Nanobody variants against a bacterial cupin domain protein

The target was a bacterial (S)-ureidoglycine aminohydrolase cupin domain-containing protein.

Target sequence: MNVKIPSVAGAANIDLKPIGQRDGADQGDPQVSAHTISNDGSIHVGVWECTPGGWPIVDRGDTEVASIVSGKGVITDADGAEQALVPGSVVTLPKGWSGRWDITETLRKVYVIVA

Starting nanobody, numbered sequentially along its chain: EVQLVESGGGLVQAGDSLRLSCTASGRTFGIYAAAWFRQAPGKEREFVSVIRLRKGSTDYADSVRGRFSISADSAKNTVYLQMNSLKPEDTAVYYCAVDLINRGVRASNVNGYDHWGQGTQVTVSS

This is the structural model for those sequences.
């Protein structure tokens, strides 16, 4: 049996399915769109886009690695440390992490989530 | 691919209890959340309850809070909805749904779910 290689060409430009408002938003009215590249239950890979707004994260339930394709934002840790999100940024949000996202220009990321 | 089968529906009297089951088969590893929705004739599908399987947290629509309880048995790949103090307005087809991705949208948003069961009828007579 041959192993398939799920892929997408040009993640910056593919059409994404509109999903709706980001849950828990306390700033703006951020709207989410997404596309799943692969999900075998253990590792989930996709493309995600969200319009400006902000929301907290409390006790993240999984680990995410994300590469920012376009847009701008900031990740703020629970103790106030900030990381800018710009095209080319790579961030790891480990399981258990608390903090917040604040998006200032519609942001698209390619992400990997490990259960 | 995930397949979902609901069971446990039926005809009951107001005040009675029912327990619905939703059993997942196929690729069942990695389910983020499972939810129940219901649809009465001529109405839109509405949120009933969700369980977030990695944290175990639950939430409910206001109309059922205190009467319904959602739970999961991961060993059986099954999610349950215990429905107590049933009312005629609870009459609907009940659907289970699973979120494989965690898109970060509200649990009540039907677009946040990847797979749906075919539904089980619950009818509550007065």
């Amino acid at each position: 049996m041959n192993v398939k290689i799920p892929s997408v060409a040009g993640a910056a430009n593919i059409d994404l399915k509109p999903i709706g408002q980001r849950d828990g938003a306390d700033q703006g009215d951020p709207q989410v769109s997404a596309h799943t590249i692969s999900n075998d239950g253990s590792i989930h890979v996709g493309v995600w886009e969200c319009t400006p707004g902000g929301w907290p994260i409390v006790d993240r339930g999984d680990t995410e690695v994300a590469s920012i394709v376009s847009g701008k934002g900031v990740i703020t840790d629970a103790d106030g440390a900030e990381q800018a999100l710009v095209p080319g940024s790579v961030v790891t949000l480990p399981k258990g992490w608390s903090g917040r996202w604040d998006i200032t220009e519609t942001l698209r990321k390619v992400y990997v989530i490990v259960a | 691919e995930v397949q979902l089968v609901e069971s446990g529906g039926g005809l009951v009297q107001a005040g009675d209890s029912l327990r619905l089951s939703c059993t997942a088969s196929g690729r069942t590893f990695g389910i983020y959340a499972a939810a129940w929705f219901r649809q009465a004739p001529g109405k839109e599908r509405e949120f009933v309850s969700v369980i977030r399987l990695r944290k175990g947290s639950t939430d409910y629509a206001d109309s059922v809070r205190g009467r319904f309880s959602i739970s999961a048995d991961s060993a059986k790949n099954t999610v349950y909805l215990q429905m107590n103090s049933l009312k005629p307005e609870d009459t609907a087809v009940y659907y289970c749904a699973v979120d494989l991705i965690n898109r970060g949208v509200r649990a009540s948003n039907v677009n946040g779910y990847d797979h749906w069961g075919q539904g089980t009828q619950v009818t509550v007579s007065s």

All structures and binding outcomes described here were computed, not measured.

The first variant, Phe29Trp + Gly104Ala + Gly112Glu, was predicted to bind worse than the starting nanobody, which served as the template. It enlarged an aromatic ring in CDR1 and removed two flexible glycines from CDR3. Neither sequence could be placed reliably on the target, so no contact explained the decline.

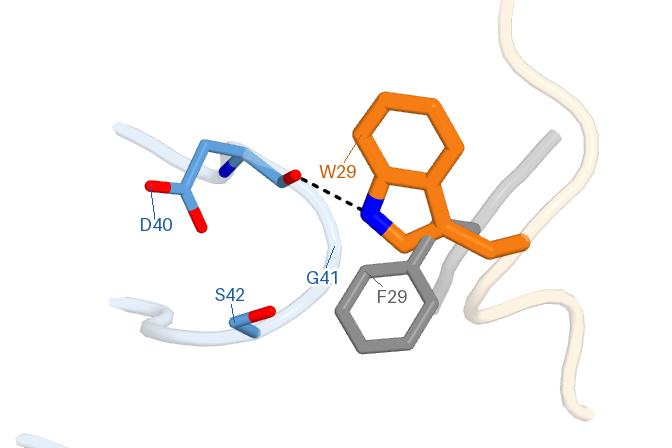
Phe29Trp with target Asp40, Gly41 and Ser42, showing the old side chain in gray, the new one in orange and target residues in blue. Here and below, any dashes link polar atoms that lie close in one sampled model; the description keeps to bonds found in a majority of the models.

Ala33Lys + Arg103Phe left predicted binding about the same. CDR1 gained a positive charge and CDR3 traded one for an aromatic ring, but the binding position remained unresolved and the template was kept.

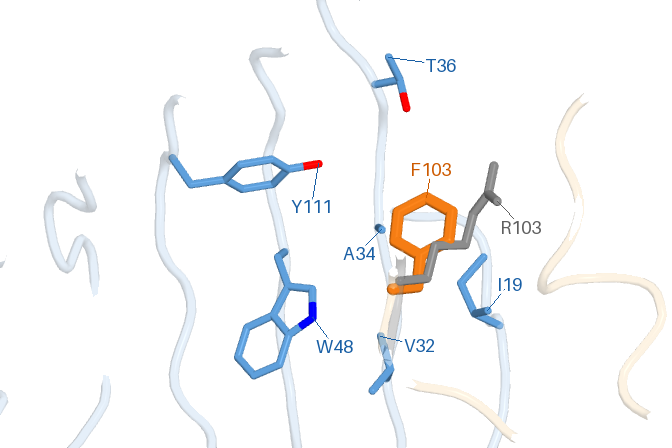
Arg103Phe with target residues including Ile19, Ala34, Thr36 and Trp48.

Phe29Val + Leu100Tyr + Arg106Lys was also predicted to bind about as well as the template. A smaller side chain in CDR1, with a new ring and a shorter basic residue in CDR3, still produced no dependable complex.

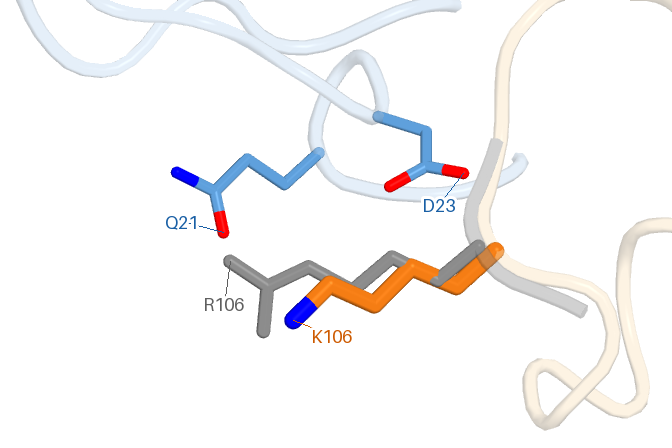
Arg106Lys with target Gln21 and Asp23.

With Leu100Ile + Gly104Asn, the nanobody was predicted to bind worse. Both replacements could restrict the CDR3 backbone, although there were no trustworthy contacts against which to test that idea.

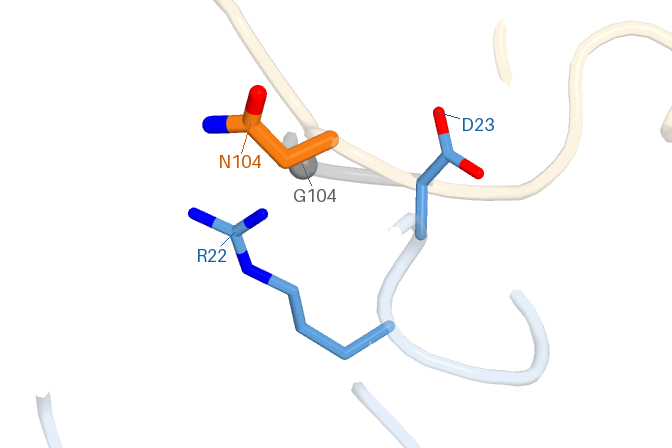
Gly104Asn with target Arg22 and Asp23.

Phe29His + Tyr32Leu was predicted to bind worse as well. It made one CDR1 ring more polar and removed another. The binding position was still uncertain, and the starting sequence remained the template.

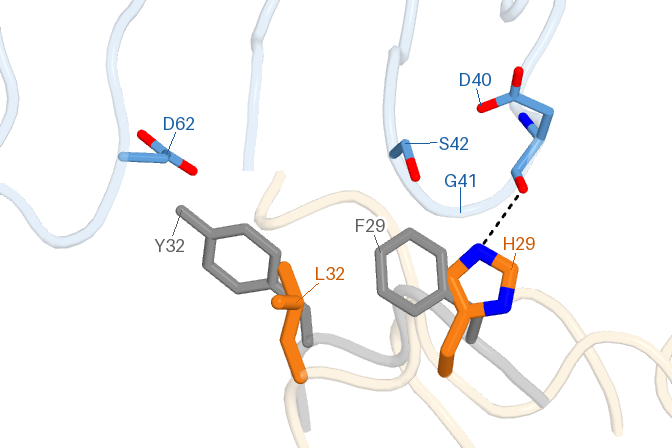
Phe29His + Tyr32Leu with target Asp40, Gly41, Ser42 and Asp62.

Ile101Asn was predicted to bind far better and became the template. A well-defined complex now appeared, in which this CDR3 asparagine hydrogen-bonded to Thr36, Asn39 and His44 on the target's strands and rested against Thr36 and His44. An amide can both donate and accept hydrogen bonds, so it probably satisfied a polar patch that isoleucine could only cover. Further along the loop, binder residues 103 to 106 met the target around Ile19 to Asp23.

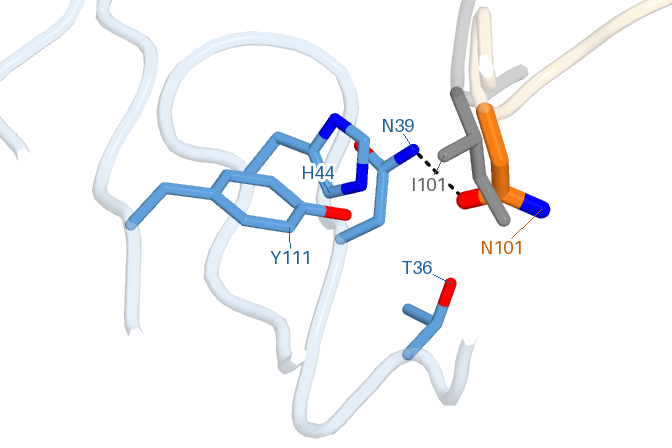
Ile101Asn with target Thr36, Asn39, His44 and Tyr111.

Against this template, Gly104Ala + Val105Leu + Asn109Gln was predicted to bind far worse, and the complex lost its definition. In CDR3, the Gly104 backbone had hydrogen-bonded to target Arg22 and Asp23, Val105 had lain against Ile19, Gly20 and Val32, and Asn109 had bonded to the Ile19 backbone. Each replacement added only one carbon, suggesting a close fit, but their effects could not be separated.

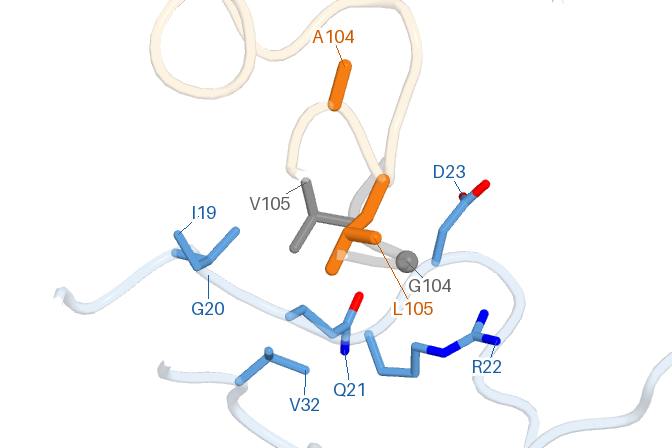
Val105Leu + Gly104Ala with target Ile19 through Asp23 and Val32.

Leu100Glu + Arg103Lys + Arg106Lys was predicted to bind worse. Glu100 preserved the hydrogen bond from the binder's backbone to target Asn39. Lys103 still touched target Ile19 and Ala34 but lost the bonds to Thr36 and Trp48, while Lys106 stayed against Asp23 without the bond to Gln21. CDR1 contacts also shifted. The missing bonds may have contributed, as may the new negative charge at position 100.

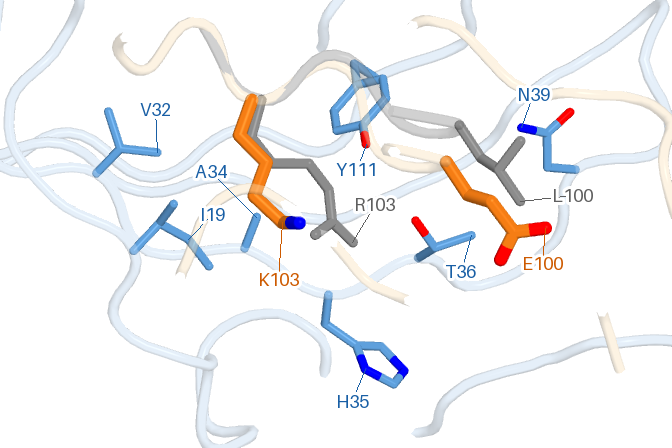
Arg103Lys + Leu100Glu with target residues including Ile19, Ala34, Thr36 and Asn39.

The variant Arg27Ser + Arg106Trp + Asn109Ile was predicted to bind far worse and could not be positioned reliably. Arg27 in CDR1 had rested on the target loop at Asp40 and Gly41, Arg106 had engaged Gln21 and Asp23, and Asn109 had bonded to the Ile19 backbone. Removing two positive charges beside aspartates, along with a hydrogen-bonding amide, plausibly weakened several attachment points at once.

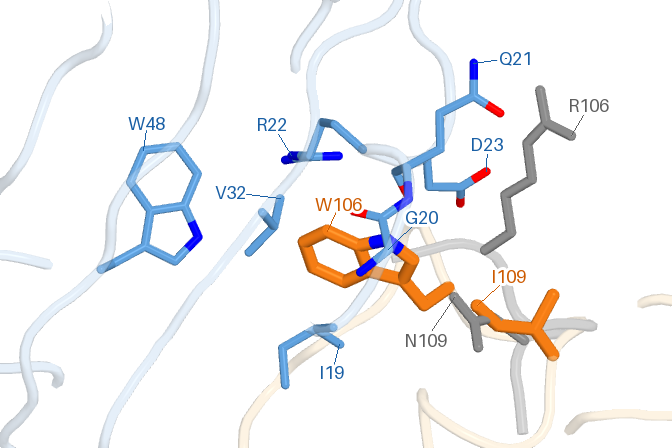
Arg106Trp + Asn109Ile laid onto the earlier design's pose, with target residues including Ile19, Gln21 and Asp23.

Tyr32Phe + Leu100Ile + Gly104Pro was likewise predicted to bind far worse, with no clear complex. Phenylalanine lacked the hydroxyl of binder Tyr32, which had hydrogen-bonded to target His44. The other two replacements fell where the binder's backbone bonded to Asn39, Arg22 and Asp23. Proline, rigid and without a backbone NH, was a likely but unisolated cause.

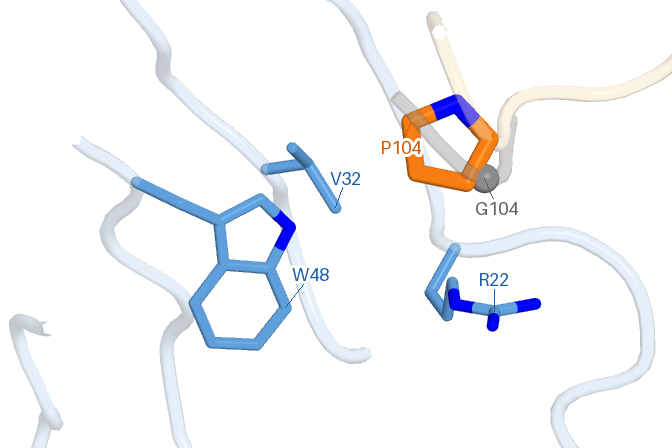
Gly104Pro with target Arg22, Val32 and Trp48.

For Tyr32Ser + Asn101Val + Val105Thr, predicted binding was far worse and the placement was again lost. Valine could not reproduce the side-chain bonds of Asn101 to target Thr36, Asn39 and His44, consistent with the earlier result for isoleucine. Serine may also have been too short to reach His44, and threonine brought a hydroxyl to a position that had touched the target's nonpolar Ile19 and Val32.

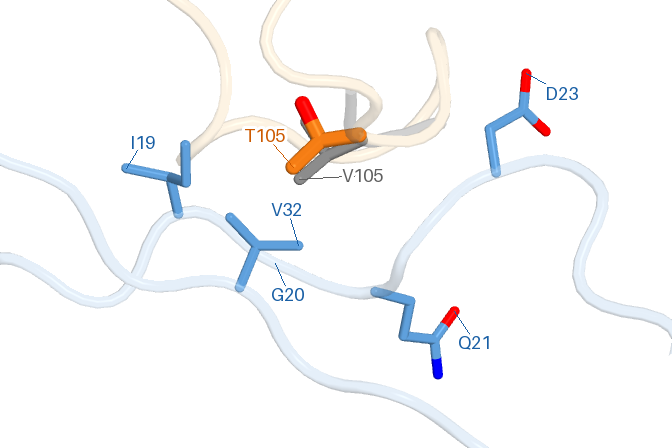
Val105Thr with target residues including Ile19, Gly20 and Val32.

Arg27Tyr on its own was predicted to bind worse. Arginine had lain against target Asp40 and Gly41, whereas tyrosine found no lasting partner. Binder Tyr32 gained contact with target His44, but Phe29 left Ser42 and Asn101 lost its bonds to Asn39 and His44. A long, positive side chain beside the acidic loop therefore seemed to help hold the neighboring interface in place.

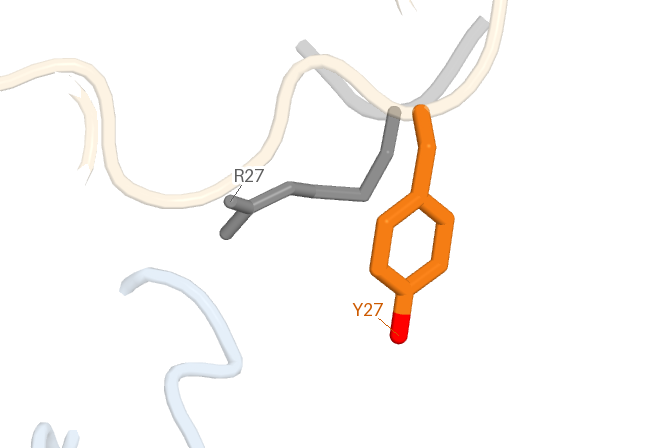
Arg27Tyr, with the old binder laid onto the new pose and no target residue near enough to draw.

Gly104Lys + Arg106Lys + Asn109Ala was predicted to bind far better, and all three replacements entered the template. Lys104 kept the backbone pairing with target Asp23 and lay against Arg22, despite bringing its charge near both Arg22 and Arg60. Lys106 exchanged arginine's bond to Gln21 for a backbone-to-backbone bond and touched Gln21 and Asp23. Ala109 gave up the bond to Ile19, only grazing that residue and Gly20.

Elsewhere, binder Arg27 gained a bond to the target's Asn39 backbone, Arg103 bonded to target Tyr111, and Val105 reached Gln21. In CDR2, Arg54 lost a salt bridge to target Asp62 and Lys55 lost a bond to the Val58 backbone. Closer pairing of CDR3 with the target's strand edge may have outweighed these losses. No single replacement could be credited, particularly as Lys106 had already appeared in an unchanged and a poorer variant.

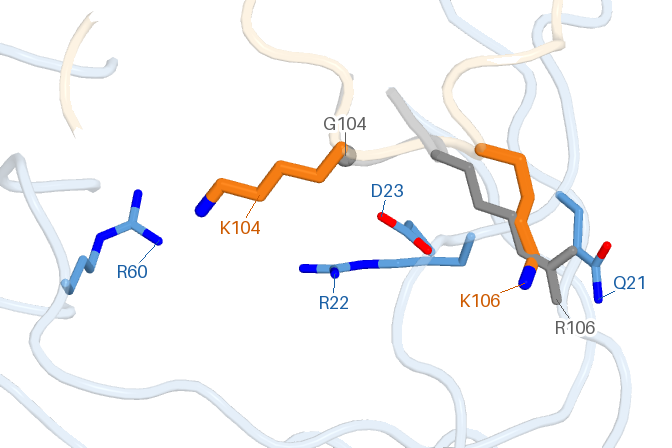
Gly104Lys + Arg106Lys with target Gln21, Arg22, Asp23 and Arg60.

Tyr113Trp was predicted to bind far worse than the updated template. Neither ring at this CDR3 position made persistent contact with the target, and the variant even added contacts from Phe29 to target Asp40 and from Lys106 to Gln21. The contacts did not explain the result, though the larger ring may have disturbed the loop's own support.

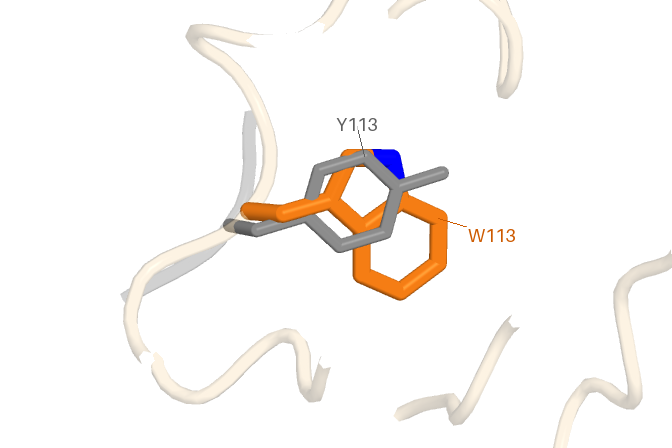
Tyr113Trp, with no target residue near enough to draw.

With Lys106Tyr, the nanobody was predicted to bind far worse and no longer had a reliable position. Lysine had paired with the target's Gln21 backbone and lain along Gln21 and Asp23. A flexible, positive side chain probably suited this spot beside an aspartate better than a bulky neutral ring, in keeping with the earlier variant carrying Trp106.

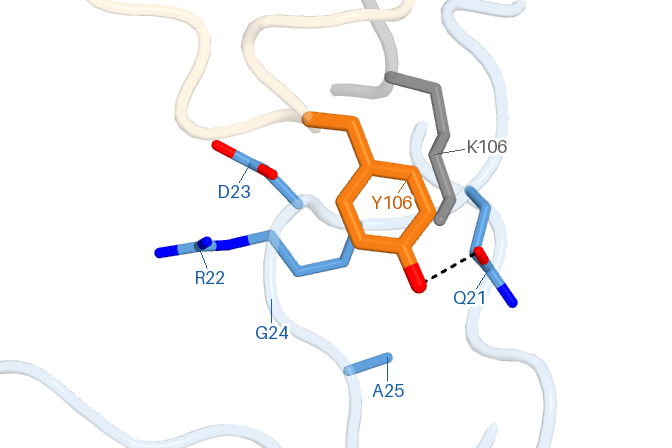
Lys106Tyr with target Gln21 through Ala25.

Val105Pro was also predicted to bind far worse, leaving the complex undefined. Valine had contacted target Ile19, Gly20, Gln21 and Val32 while sitting between two binder residues that paired with the target's backbone. Valine favors an extended chain, and proline probably distorted both the local fit and the flanking bonds.

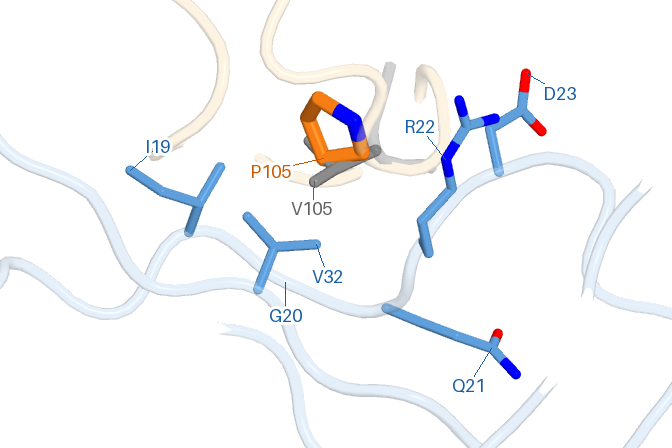
Val105Pro with target Ile19 through Asp23 and Val32.

Lys55Asp + Arg103Leu was predicted to bind better and was carried forward. Position 55 in CDR2 had no sustained target contact before or after. Leu103 retained contact with target Ile19 but gave up arginine's contact with Ala34 and its bonds to Thr36 and Tyr111. The contacts alone thus did not account for the gain. Leucine may have avoided the cost of burying a charge beside Ile19, or the charge reversal at position 55 may have helped indirectly.

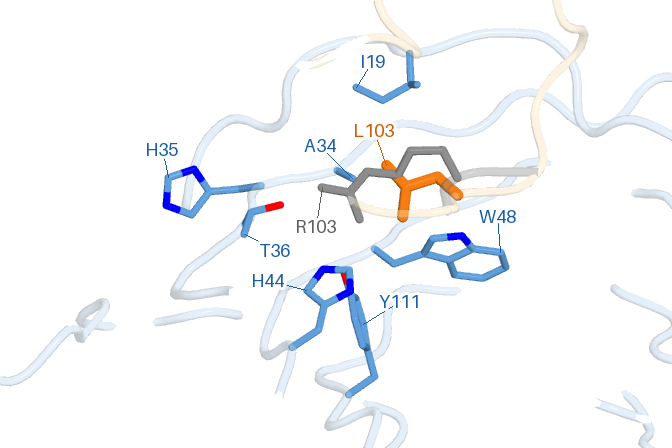
Arg103Leu with target residues including Ile19, Ala34, Thr36 and Tyr111.

The best design overall combined Lys55Asp + Ile101Asn + Arg103Leu + Gly104Lys + Arg106Lys + Asn109Ala. It was predicted to bind far better than the starting nanobody, through a confidently modelled interface.

Final sequence: EVQLVESGGGLVQAGDSLRLSCTASGRTFGIYAAAWFRQAPGKEREFVSVIRLRDGSTDYADSVRGRFSISADSAKNTVYLQMNSLKPEDTAVYYCAVDLNNLKVKASAVNGYDHWGQGTQVTVSS

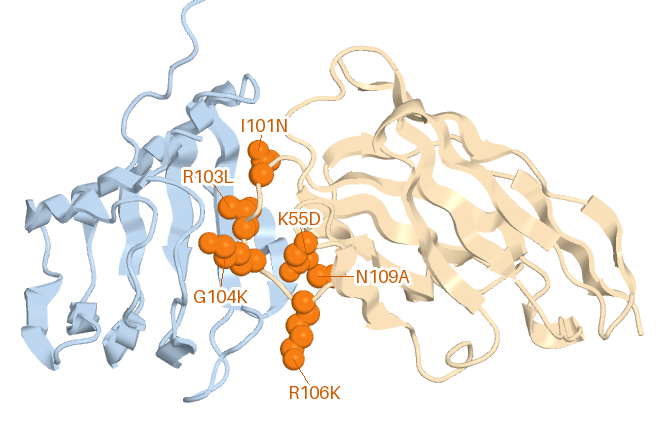
The whole final complex, with the target in pale blue, the binder in pale orange and side chains that differ from the start as orange spheres.

The predictions favored an interface carried mainly by CDR3. The clearest preference was for asparagine at binder position 101, bonding to target Thr36 and Asn39 beside His44, with the Leu100 backbone also holding Asn39. Along the target's Ile19 to Asp23 stretch, they favored a compact nonpolar valine at 105, flanked by lysines at 104 and 106 whose backbones paired with Asp23 and Gln21. Leu103 against Ile19 and a small alanine at 109 fitted this arrangement, although these and the two lysines were introduced only in combinations. Binder Asn111 added contacts with target Lys17, Pro18 and Ile19 but was never varied.

In CDR1, the predictions favored arginine at 27 beside target Asn39 and Asp40, with Phe29 resting on Asp40 and Gly41. They argued against nonpolar residues at 101, proline at 105 and probably 104, aromatic rings at 27 or 106, and enlarging Tyr113 to tryptophan, even though that position made no lasting contact with the target.